The surface this nanobody covers is a mixed one: the side of a helix carrying both lysine and acidic residues, flanked by loops that supply histidines, small residues and some greasy patches. It belongs to an AAA domain-containing protein from Aeromonas veronii, here perhaps a single domain of it. Every structure and every binding effect described here is computed; none has been measured.

Target sequence: LDLWGQIHSSAEFVWGPSCWHDIRGPVEGKHFVPKQALHVLKMLEDYLQHHETLPDVYIITPFKQIKKELQSYLKKALSSHEKLGTPLQEWLTHRIGTVHTFQGQEEKNVILVLGLSIDKSGAANWASSKPNLLNVALTRAQKRVYIVGCKETWGSLPFFSDALKDLESKPVVQANRAISLPSMQGDTYLKVPSYS
Starting nanobody: QVQLVESGGGLVQPGGSLRLSCAASGFHLFLFDASWVRQAPGEGFEWVSSIDDDGNIYDGDSAKGRFTTSRDDAKNTLYLQMSNLQPEDTGVYYCATLSLFSPDPEYASWGQGTQVTVSS

Here is the predicted structure of the unmutated complex.
Amino acid sequence: LDLWGQIHSSAEFVWGPSCWHDIRGPVEGKHFVPKQALHVLKMLEDYLQHHETLPDVYIITPFKQIKKELQSYLKKALSSHEKLGTPLQEWLTHRIGTVHTFQGQEEKNVILVLGLSIDKSGAANWASSKPNLLNVALTRAQKRVYIVGCKETWGSLPFFSDALKDLESKPVVQANRAISLPSMQGDTYLKVPSYS
Amino acid sequence: QVQLVESGGGLVQPGGSLRLSCAASGFHLFLFDASWVRQAPGEGFEWVSSIDDDGNIYDGDSAKGRFTTSRDDAKNTLYLQMSNLQPEDTGVYYCATLSLFSPDPEYASWGQGTQVTVSS
Repeated sequence: LDLWGQIHSSAEFVWGPSCWHDIRGPVEGKHFVPKQALHVLKMLEDYLQHHETLPDVYIITPFKQIKKELQSYLKKALSSHEKLGTPLQEWLTHRIGTVHTFQGQEEKNVILVLGLSIDKSGAANWASSKPNLLNVALTRAQKRVYIVGCKETWGSLPFFSDALKDLESKPVVQANRAISLPSMQGDTYLKVPSYS
Repeated sequence: QVQLVESGGGLVQPGGSLRLSCAASGFHLFLFDASWVRQAPGEGFEWVSSIDDDGNIYDGDSAKGRFTTSRDDAKNTLYLQMSNLQPEDTGVYYCATLSLFSPDPEYASWGQGTQVTVSS
């Protein structure tokens, strides 16, 4: 019995459908939220549990500081993968950038890393003065988009409010609820291979 | 090479203790929800306990204060300390890491299991 083969045959994609991951935390520097970088790392390492190469994805951010910090963070964290089938430095250089980096290019998956905390209304107003940034970032995605950022900071701004409404109407992957735990109050469940 | 390897099982008398280990390689274990699951002969899988990525512990009915789950991030290893073992605890014990992002169980990773036998 190959239970893992049966499980894989039912999957559509490791990160699930497009969604907005509401990840907030302290800002370092002007724009960078380290918890958002940690979340991107979790996505990449979850992918690597099931694949030998890094995914075909563009990681897009409105701020150059976030591009640089994210590249540095992921390089340090992923350097320990001895048989990674992807040249790590080249991947980081070509797959992580600002909106202008990927203008005119497309990819199946896009991760949009927003930055900023709840208290950064000035930078949120700057983002709302650039109405095509979100549209350009979202139109890079051929199949799936994953927004990583604070819903409270960004969700009421033009274009972002439409994205929030659209993504909230779809199933949202619960990062810590992929398996229901039988003894917990009905908020979780355990799915175990039971095929014969 | 993403891999989970359980160890520490064996034969023990009723009332005895065992410590199970699950060594992860190829990824950072602490980033994921991780669970101990067991299967008795001729039966389905039973959830034993879990630790989430924040370090919170959740115990199933079978653990009932007898089993302690922990994780050593430096060793990238999940542990299950079992005490006061009884014959009904006999089975193959697996560790599993769960995808944080997909509800589809096909994105859970499982080890090969380690046998625990409680018999006088």

Residues are numbered sequentially along each chain, not by an antibody scheme. In the starting model, the binder's CDR1 lies along the target's helix near E45, while D53 in CDR2 forms a salt bridge with the target's K42. CDR3 reaches several places at once, among them D46, Q49 and I179. This design is the first current lead, and each variant is judged against whichever lead stands at the time.

What happens when two CDR3 residues change together, F101A/P105W, so that one aromatic ring goes and another arrives four positions later?

Prediction: the variant is expected to bind more weakly, and the current lead stays. In the lead, F101 packs against the target's W15, H21, H39, K42, M43, D46 and V173, whereas P105 only grazes I7. Neither new side chain is placed with confidence. Losing the broad contact of F101 may contribute, but the two mutations cannot be separated here.

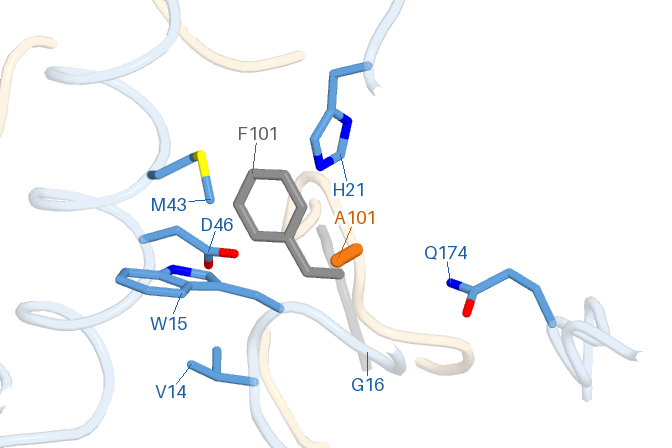
Close-up of F101A, with the old side chain gray, the new one orange and the target's residues blue, including W15, H21, M43 and D46. In every panel, a dashed line is a polar contact in that particular model; the text goes by what most predictions agree on, which may be fewer bonds.

H28 sits in CDR1. Can asparagine, also polar but smaller, take its place in H28N?

Prediction: H28N underperforms the current lead in silico, so histidine is kept. H28 packs on the target's E45 and hydrogen-bonds to it through both backbone and side chain; its side chain also hydrogen-bonds to the backbone of A77. The model gives no reliable position for N28. A plausible inference is that the smaller side chain cannot keep all of these contacts.

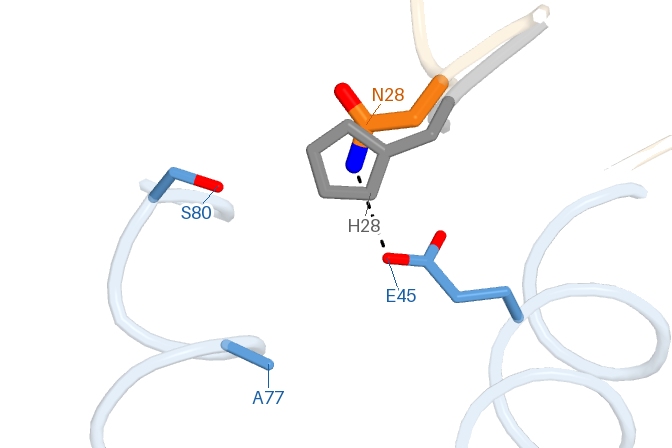
Close-up of H28N beside the target's E45, A77 and S80.

Consider F30R/I57T, one mutation in CDR1 and the other in CDR2. What do a positive charge and a smaller, more polar residue do at these two sites?

Prediction: a gain. The variant is predicted to bind more tightly and becomes the current lead. Yet neither position holds a lasting contact with the target before or after, and the binder's pose shifts. The contacts don't explain the improvement, nor do they show which mutation matters.

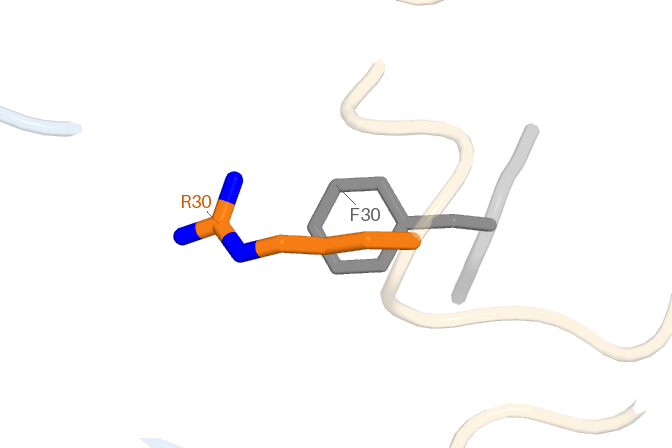
Close-up of F30R, with no target residue near enough to be drawn.

Two more CDR3 positions change in L98F/S102P. Does a larger, aromatic side chain at one and a proline at the other suit this surface?

Prediction: a large loss, with the variant modelled as binding far more weakly; the lead is unchanged. Before the change, L98 packs on the target's I179, and S102 makes only slight contact with V14 and R177. Neither replacement is confidently positioned, so the cause remains open, as does each mutation's share of it.

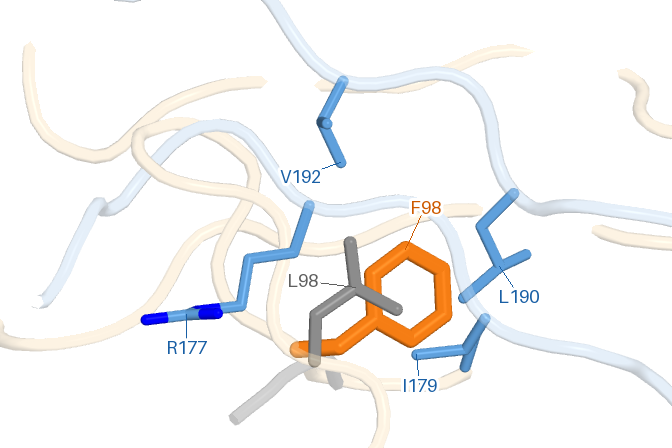
Close-up of L98F, laid onto the earlier design's pose, near the target's R177, I179, L190 and V192.

Return to F101 in CDR3, now changed alone. What does F101G, which removes the side chain entirely, do?

Prediction: F101G is expected to bind far more weakly, and it is not carried forward. The phenylalanine it replaces packs on the target's W15, H21, H39, M43 and D46. Glycine has no side chain to fill that space, which probably accounts for much of the loss, although the pose at G101 is itself uncertain.

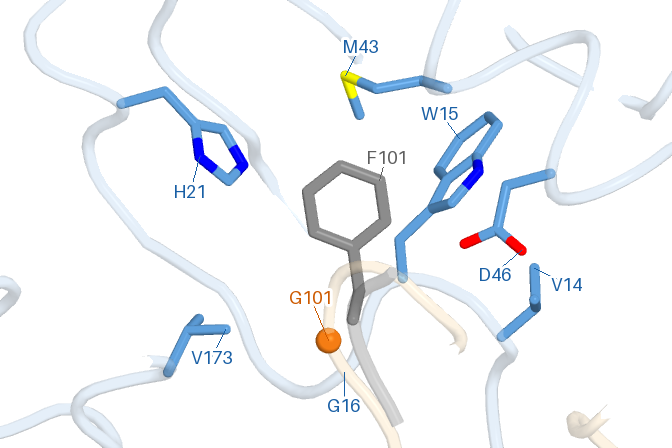
Close-up of F101G among the target's W15, H21, M43, D46 and V173.

In D33V, a negative charge in CDR1 gives way to a small greasy side chain. Which does the interface prefer?

Prediction: valine. The variant outperforms the lead in silico and replaces it. Position 33 has no steady target contact in either model, but the pose shifts: the binder's F45 gains packing on the target's L181, while F27 loses E45 and Y107 loses H50. Perhaps an unpaired charge is costly here, though the contacts don't establish that.

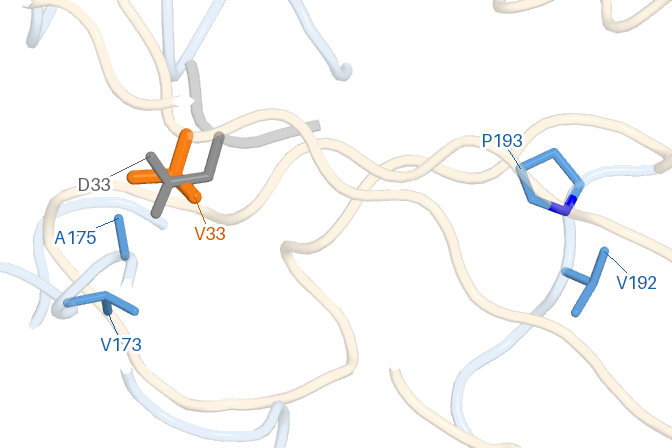
Close-up of D33V near the target's V173, A175, V192 and P193.

P105 lies towards the end of CDR3. How does the interface take a negative charge there, in P105D?

Prediction: badly, with a large expected loss, so proline remains. P105 makes only slight contact with the target's S180, and D105 finds no stable partner. Elsewhere, the binder's Q1 stops packing on E52. One cautious inference is that a charge with nothing to pair with is unfavorable here.

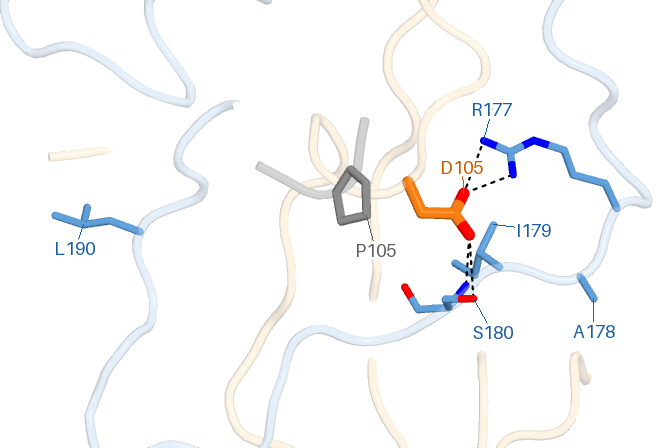
Close-up of P105D near the target's R177, I179, S180 and L190.

G26, at the start of CDR1, has no side chain. What does the large aromatic one in G26Y do?

Prediction: G26Y is predicted to bind more tightly than the current lead and takes its place. The glycine only brushes the target's L48 and H81; Y26 packs on H81 and K83, and its backbone hydrogen-bonds to H81. The shifted pose also brings V2 onto L48, F27 onto E45 and H28 onto A77. In exchange, H28 loses a hydrogen bond to S80 and its packing on H81, and L31 loses E45. The added aromatic surface likely helps.

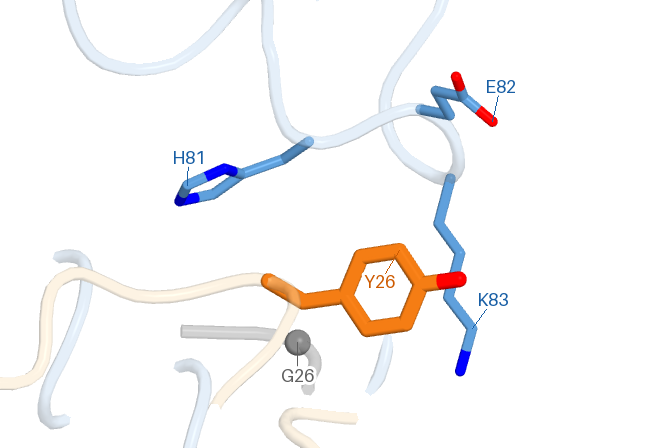
Close-up of G26Y beside the target's H81, E82 and K83.

Could a smaller greasy residue do the work of F101? F101L keeps the position apolar but removes the ring.

Prediction: it could not. F101L falls far below the lead in computed binding and is dropped. F101 packs on the target's W15, H21, H39, K42, M43 and D46, and its backbone hydrogen-bonds to D46 and K170. L101 keeps only the packing on M43. Also lost are F45's contact with L181 and backbone hydrogen bonds from L98 to Q49 and from L100 to D46. Greasiness alone seems insufficient; the size and flat ring of phenylalanine appear to matter.

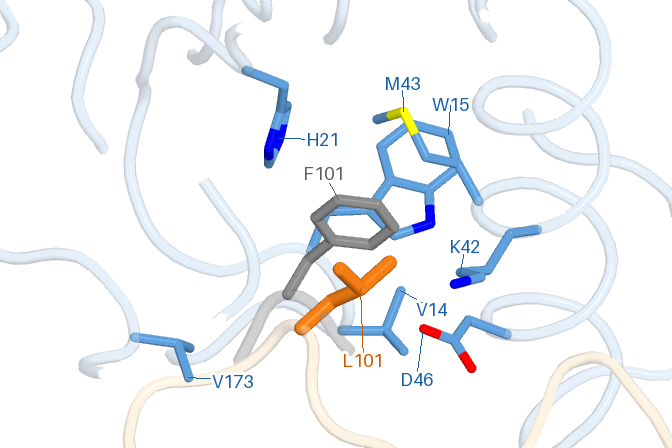
Close-up of F101L among the target's W15, H21, K42, M43 and D46.

Next door in CDR3, L100Y exchanges a compact apolar side chain for a larger aromatic one with a hydroxyl. Is that an acceptable trade?

Prediction: it comes at a cost, since L100Y is expected to bind more weakly, and leucine stays. The backbone hydrogen bond to the target's D46 survives, as does packing on K42, but packing on D46 gives way to packing on A175. As the pose shifts, the binder's Q3 gains contacts with Q49 and H51, and Y26 gains E52; V2 loses L48 and Q49, and H28 loses A77. The bulkier side chain may be what disturbs the fit.

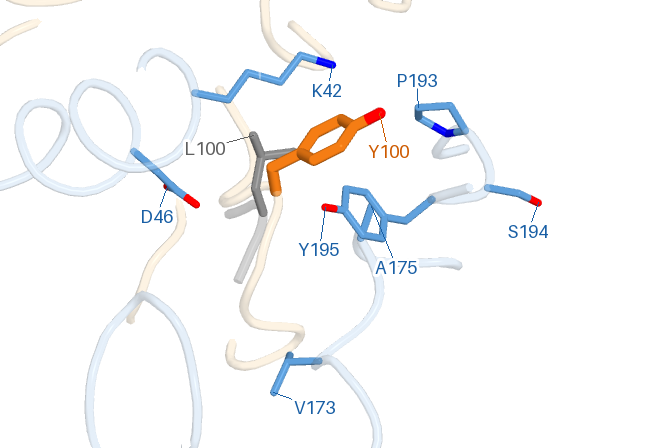
Close-up of L100Y near the target's K42, D46, V173 and A175.

D104 is an acidic CDR3 residue. What changes when it becomes a large aromatic in D104W?

Prediction: essentially nothing. Its computed binding matches the lead's, and D104 is retained. The aspartate has no steady target contact, and W104 merely grazes A11. The shifted pose adds packing of P105 on R177 and of A108 on H50, without a predicted benefit. The site probably sits too far from the target's surface for its side chain to count for much.

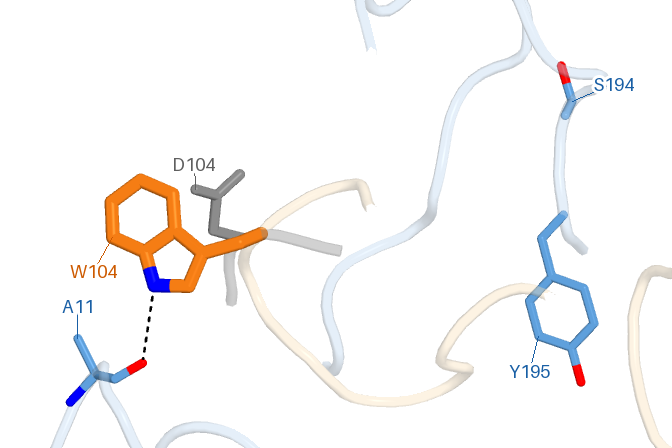
Close-up of D104W near the target's A11, S194 and Y195.

Two CDR2 positions change together in D53A/Y58Q, one losing its charge and the other its aromatic ring. How much does the interface depend on the pair?

Prediction: heavily, to judge by a large drop in expected binding, and the lead keeps both residues. D53 forms a salt bridge with the target's K42, and Y58 packs on A175 and N176. Neither replacement keeps a steady contact. H28 and S99 pick up new ones, but Y26, F45 and L98 each lose one. Losing the charge pairing is a reasonable suspect, yet the shares of the two mutations remain unknown.

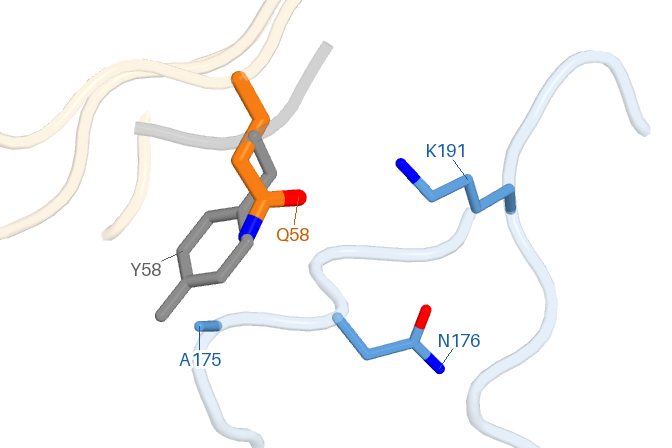
Close-up of Y58Q beside the target's A175, N176 and K191.

L31, in CDR1, faces the target's helix. Does L31Y make better use of that position?

Prediction: no difference is expected, so leucine stays. L31 packs on the target's L41 and K42; Y31 keeps both and adds E45. Around it the pose shifts, with Q3, Y26 and F27 gaining contacts while V2 loses L48 and Q49 and F27 loses E45. These exchanges may roughly cancel.

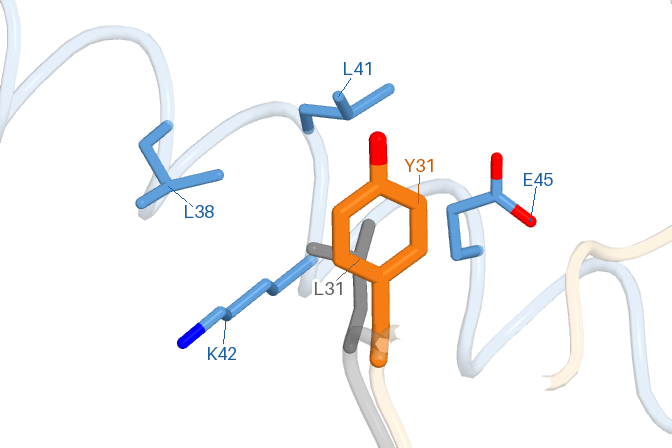
Close-up of L31Y along the target's L38, L41, K42 and E45.

What of D104Y, which puts a different aromatic at that CDR3 position?

Prediction: on a par with the current lead, which is kept. Neither D104 nor Y104 has a steady target contact. The pose moves, and P103 no longer packs on the target's G16, but no net effect on binding is predicted. This fits a position where the side chain has little direct role.

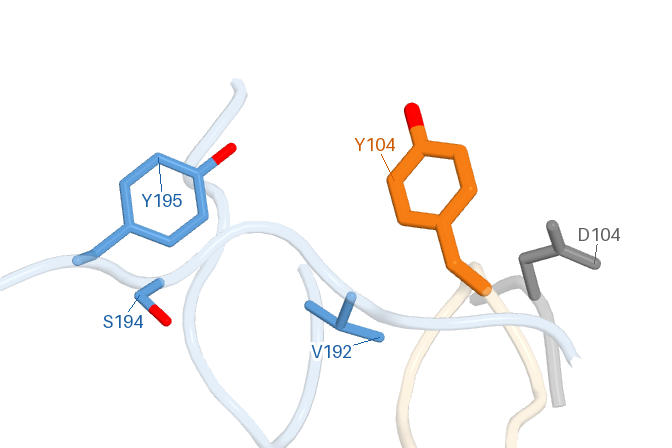
Close-up of D104Y near the target's V192, S194 and Y195.

Y107, late in CDR3, is already aromatic. Does the larger ring system of Y107W add anything?

Prediction: it neither gains nor loses in silico, and tyrosine stays. Y107 packs on the target's I179; W107 keeps that contact and reaches L181 and L190 as well. More apolar contact might be expected to help, but the pose also shifts, and the contacts don't show why the benefit fails to appear.

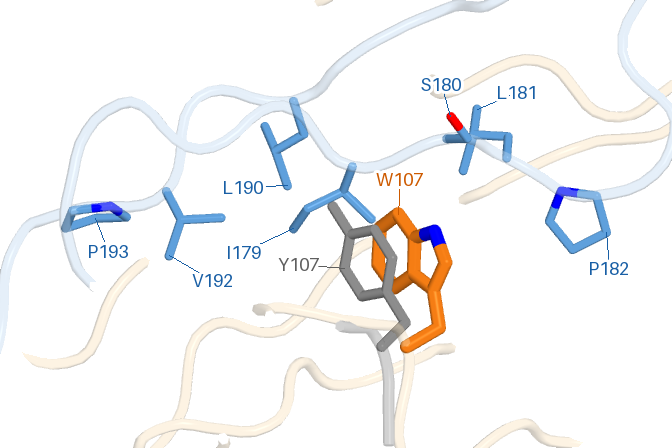
Close-up of Y107W among the target's I179, L181, L190 and V192.

Position 105 in CDR3 comes up again, this time with an uncharged, greasy replacement. What does P105V do?

Prediction: binding is modelled as level with the lead, and proline is kept. P105 has no steady target contact in this lead, while V105 packs on the target's V173 and R177, and S99 gains a hydrogen bond to H50. None of this yields a predicted advantage. An apolar residue seems tolerated here.

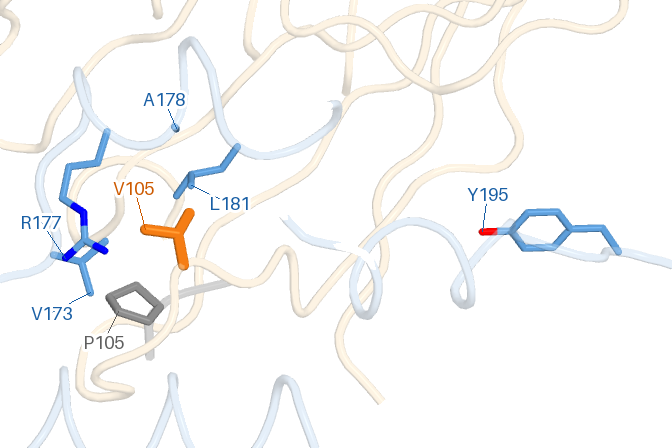
Close-up of P105V near the target's V173, R177, A178 and L181.

The current lead carries R30 in CDR1. Does the positive charge matter, or will the small, neutral threonine of R30T serve?

Prediction: arginine is favored, as R30T is expected to bind more weakly and is set aside. R30 itself barely meets the target's L38, and T30 has no steady contact. The pose shifts: Q3 and Y26 gain packing, while V2 loses L48 and Q49 and H28 loses A77. Direct contacts at position 30 leave the preference unexplained.

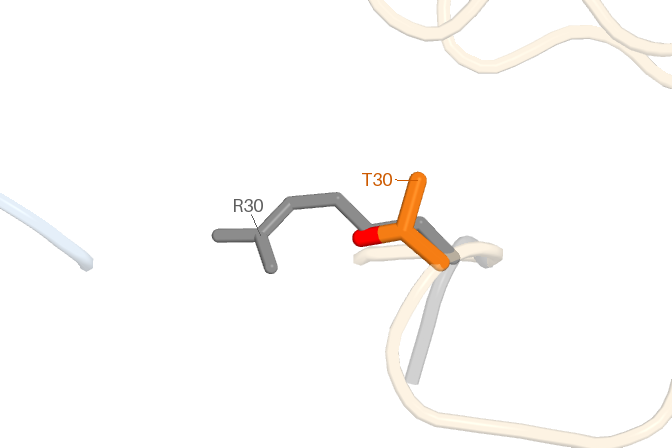
Close-up of R30T, with the old binder laid onto the new pose and no target residue near enough to be drawn.

T97 opens the tip of CDR3. What follows when T97I swaps its hydroxyl for a purely greasy side chain?

Prediction: a loss, with T97I underperforming the current lead, so threonine remains. T97 hydrogen-bonds to the target's Q49; I97 only skims it. The new pose offers some compensation, including a backbone hydrogen bond between V2 and Q49, but V2 loses L48, F27 loses E45 and F32 loses Q49. Isoleucine's side chain cannot hydrogen-bond, which plausibly explains part of the loss.

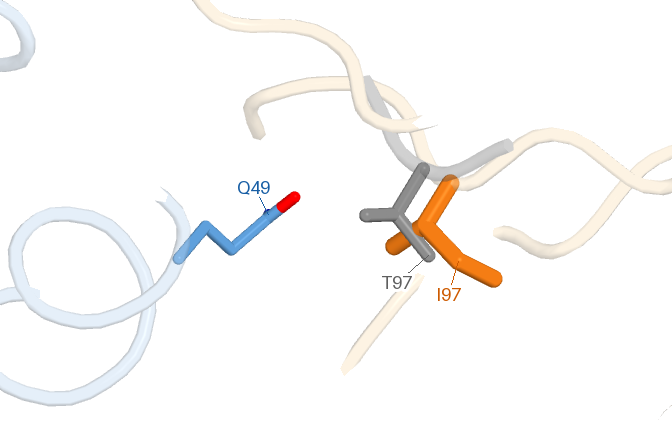
Close-up of T97I beside the target's Q49.

The best design overall is therefore the lead carrying G26Y, F30R, D33V and I57T. It is predicted to bind far more tightly than the starting nanobody, with moderate confidence in its modelled interface. Whether it binds in reality is unknown.

Best design: QVQLVESGGGLVQPGGSLRLSCAASYFHLRLFVASWVRQAPGEGFEWVSSIDDDGNTYDGDSAKGRFTTSRDDAKNTLYLQMSNLQPEDTGVYYCATLSLFSPDPEYASWGQGTQVTVSS

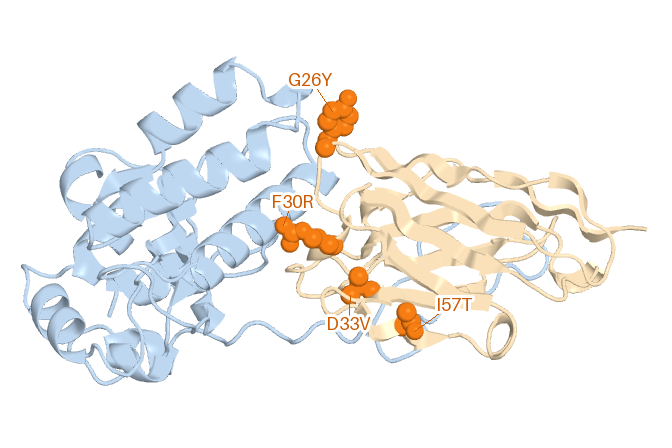
The whole final complex, with the target pale blue, the binder pale orange and the side chains that differ from the start shown as orange spheres.

What, then, does this target want from a binder? The predictions favor a large aromatic at F101 most clearly: glycine and leucine each cost a great deal there, and alanine fared poorly alongside a second mutation. Around it, they favor a residue that hydrogen-bonds to the target's Q49 at T97, and compact leucine over tyrosine at L100. In CDR1, they favor histidine over asparagine at H28, facing E45 and A77, and an aromatic over glycine at Y26, against H81 and K83. They also prefer valine to aspartate at position 33 and arginine to threonine at position 30, for reasons the contacts leave unclear.

Some lessons must stay tentative. D53, paired with K42, and Y58, against A175 and N176, look worth keeping, but they were only changed together. The same caution covers L98 with S102, and the contribution of I57T. Other positions are more forgiving: L31 accepts tyrosine, Y107 accepts tryptophan and D104 accepts either aromatic, all without predicted benefit. P105 tolerates valine but not aspartate.

What to avoid, then, is shrinking F101, placing a negative charge at 105, or giving up the polar contacts of H28 and T97. Nor should extra contacts be taken as a promise of tighter binding, since several variants here gain them with no predicted improvement.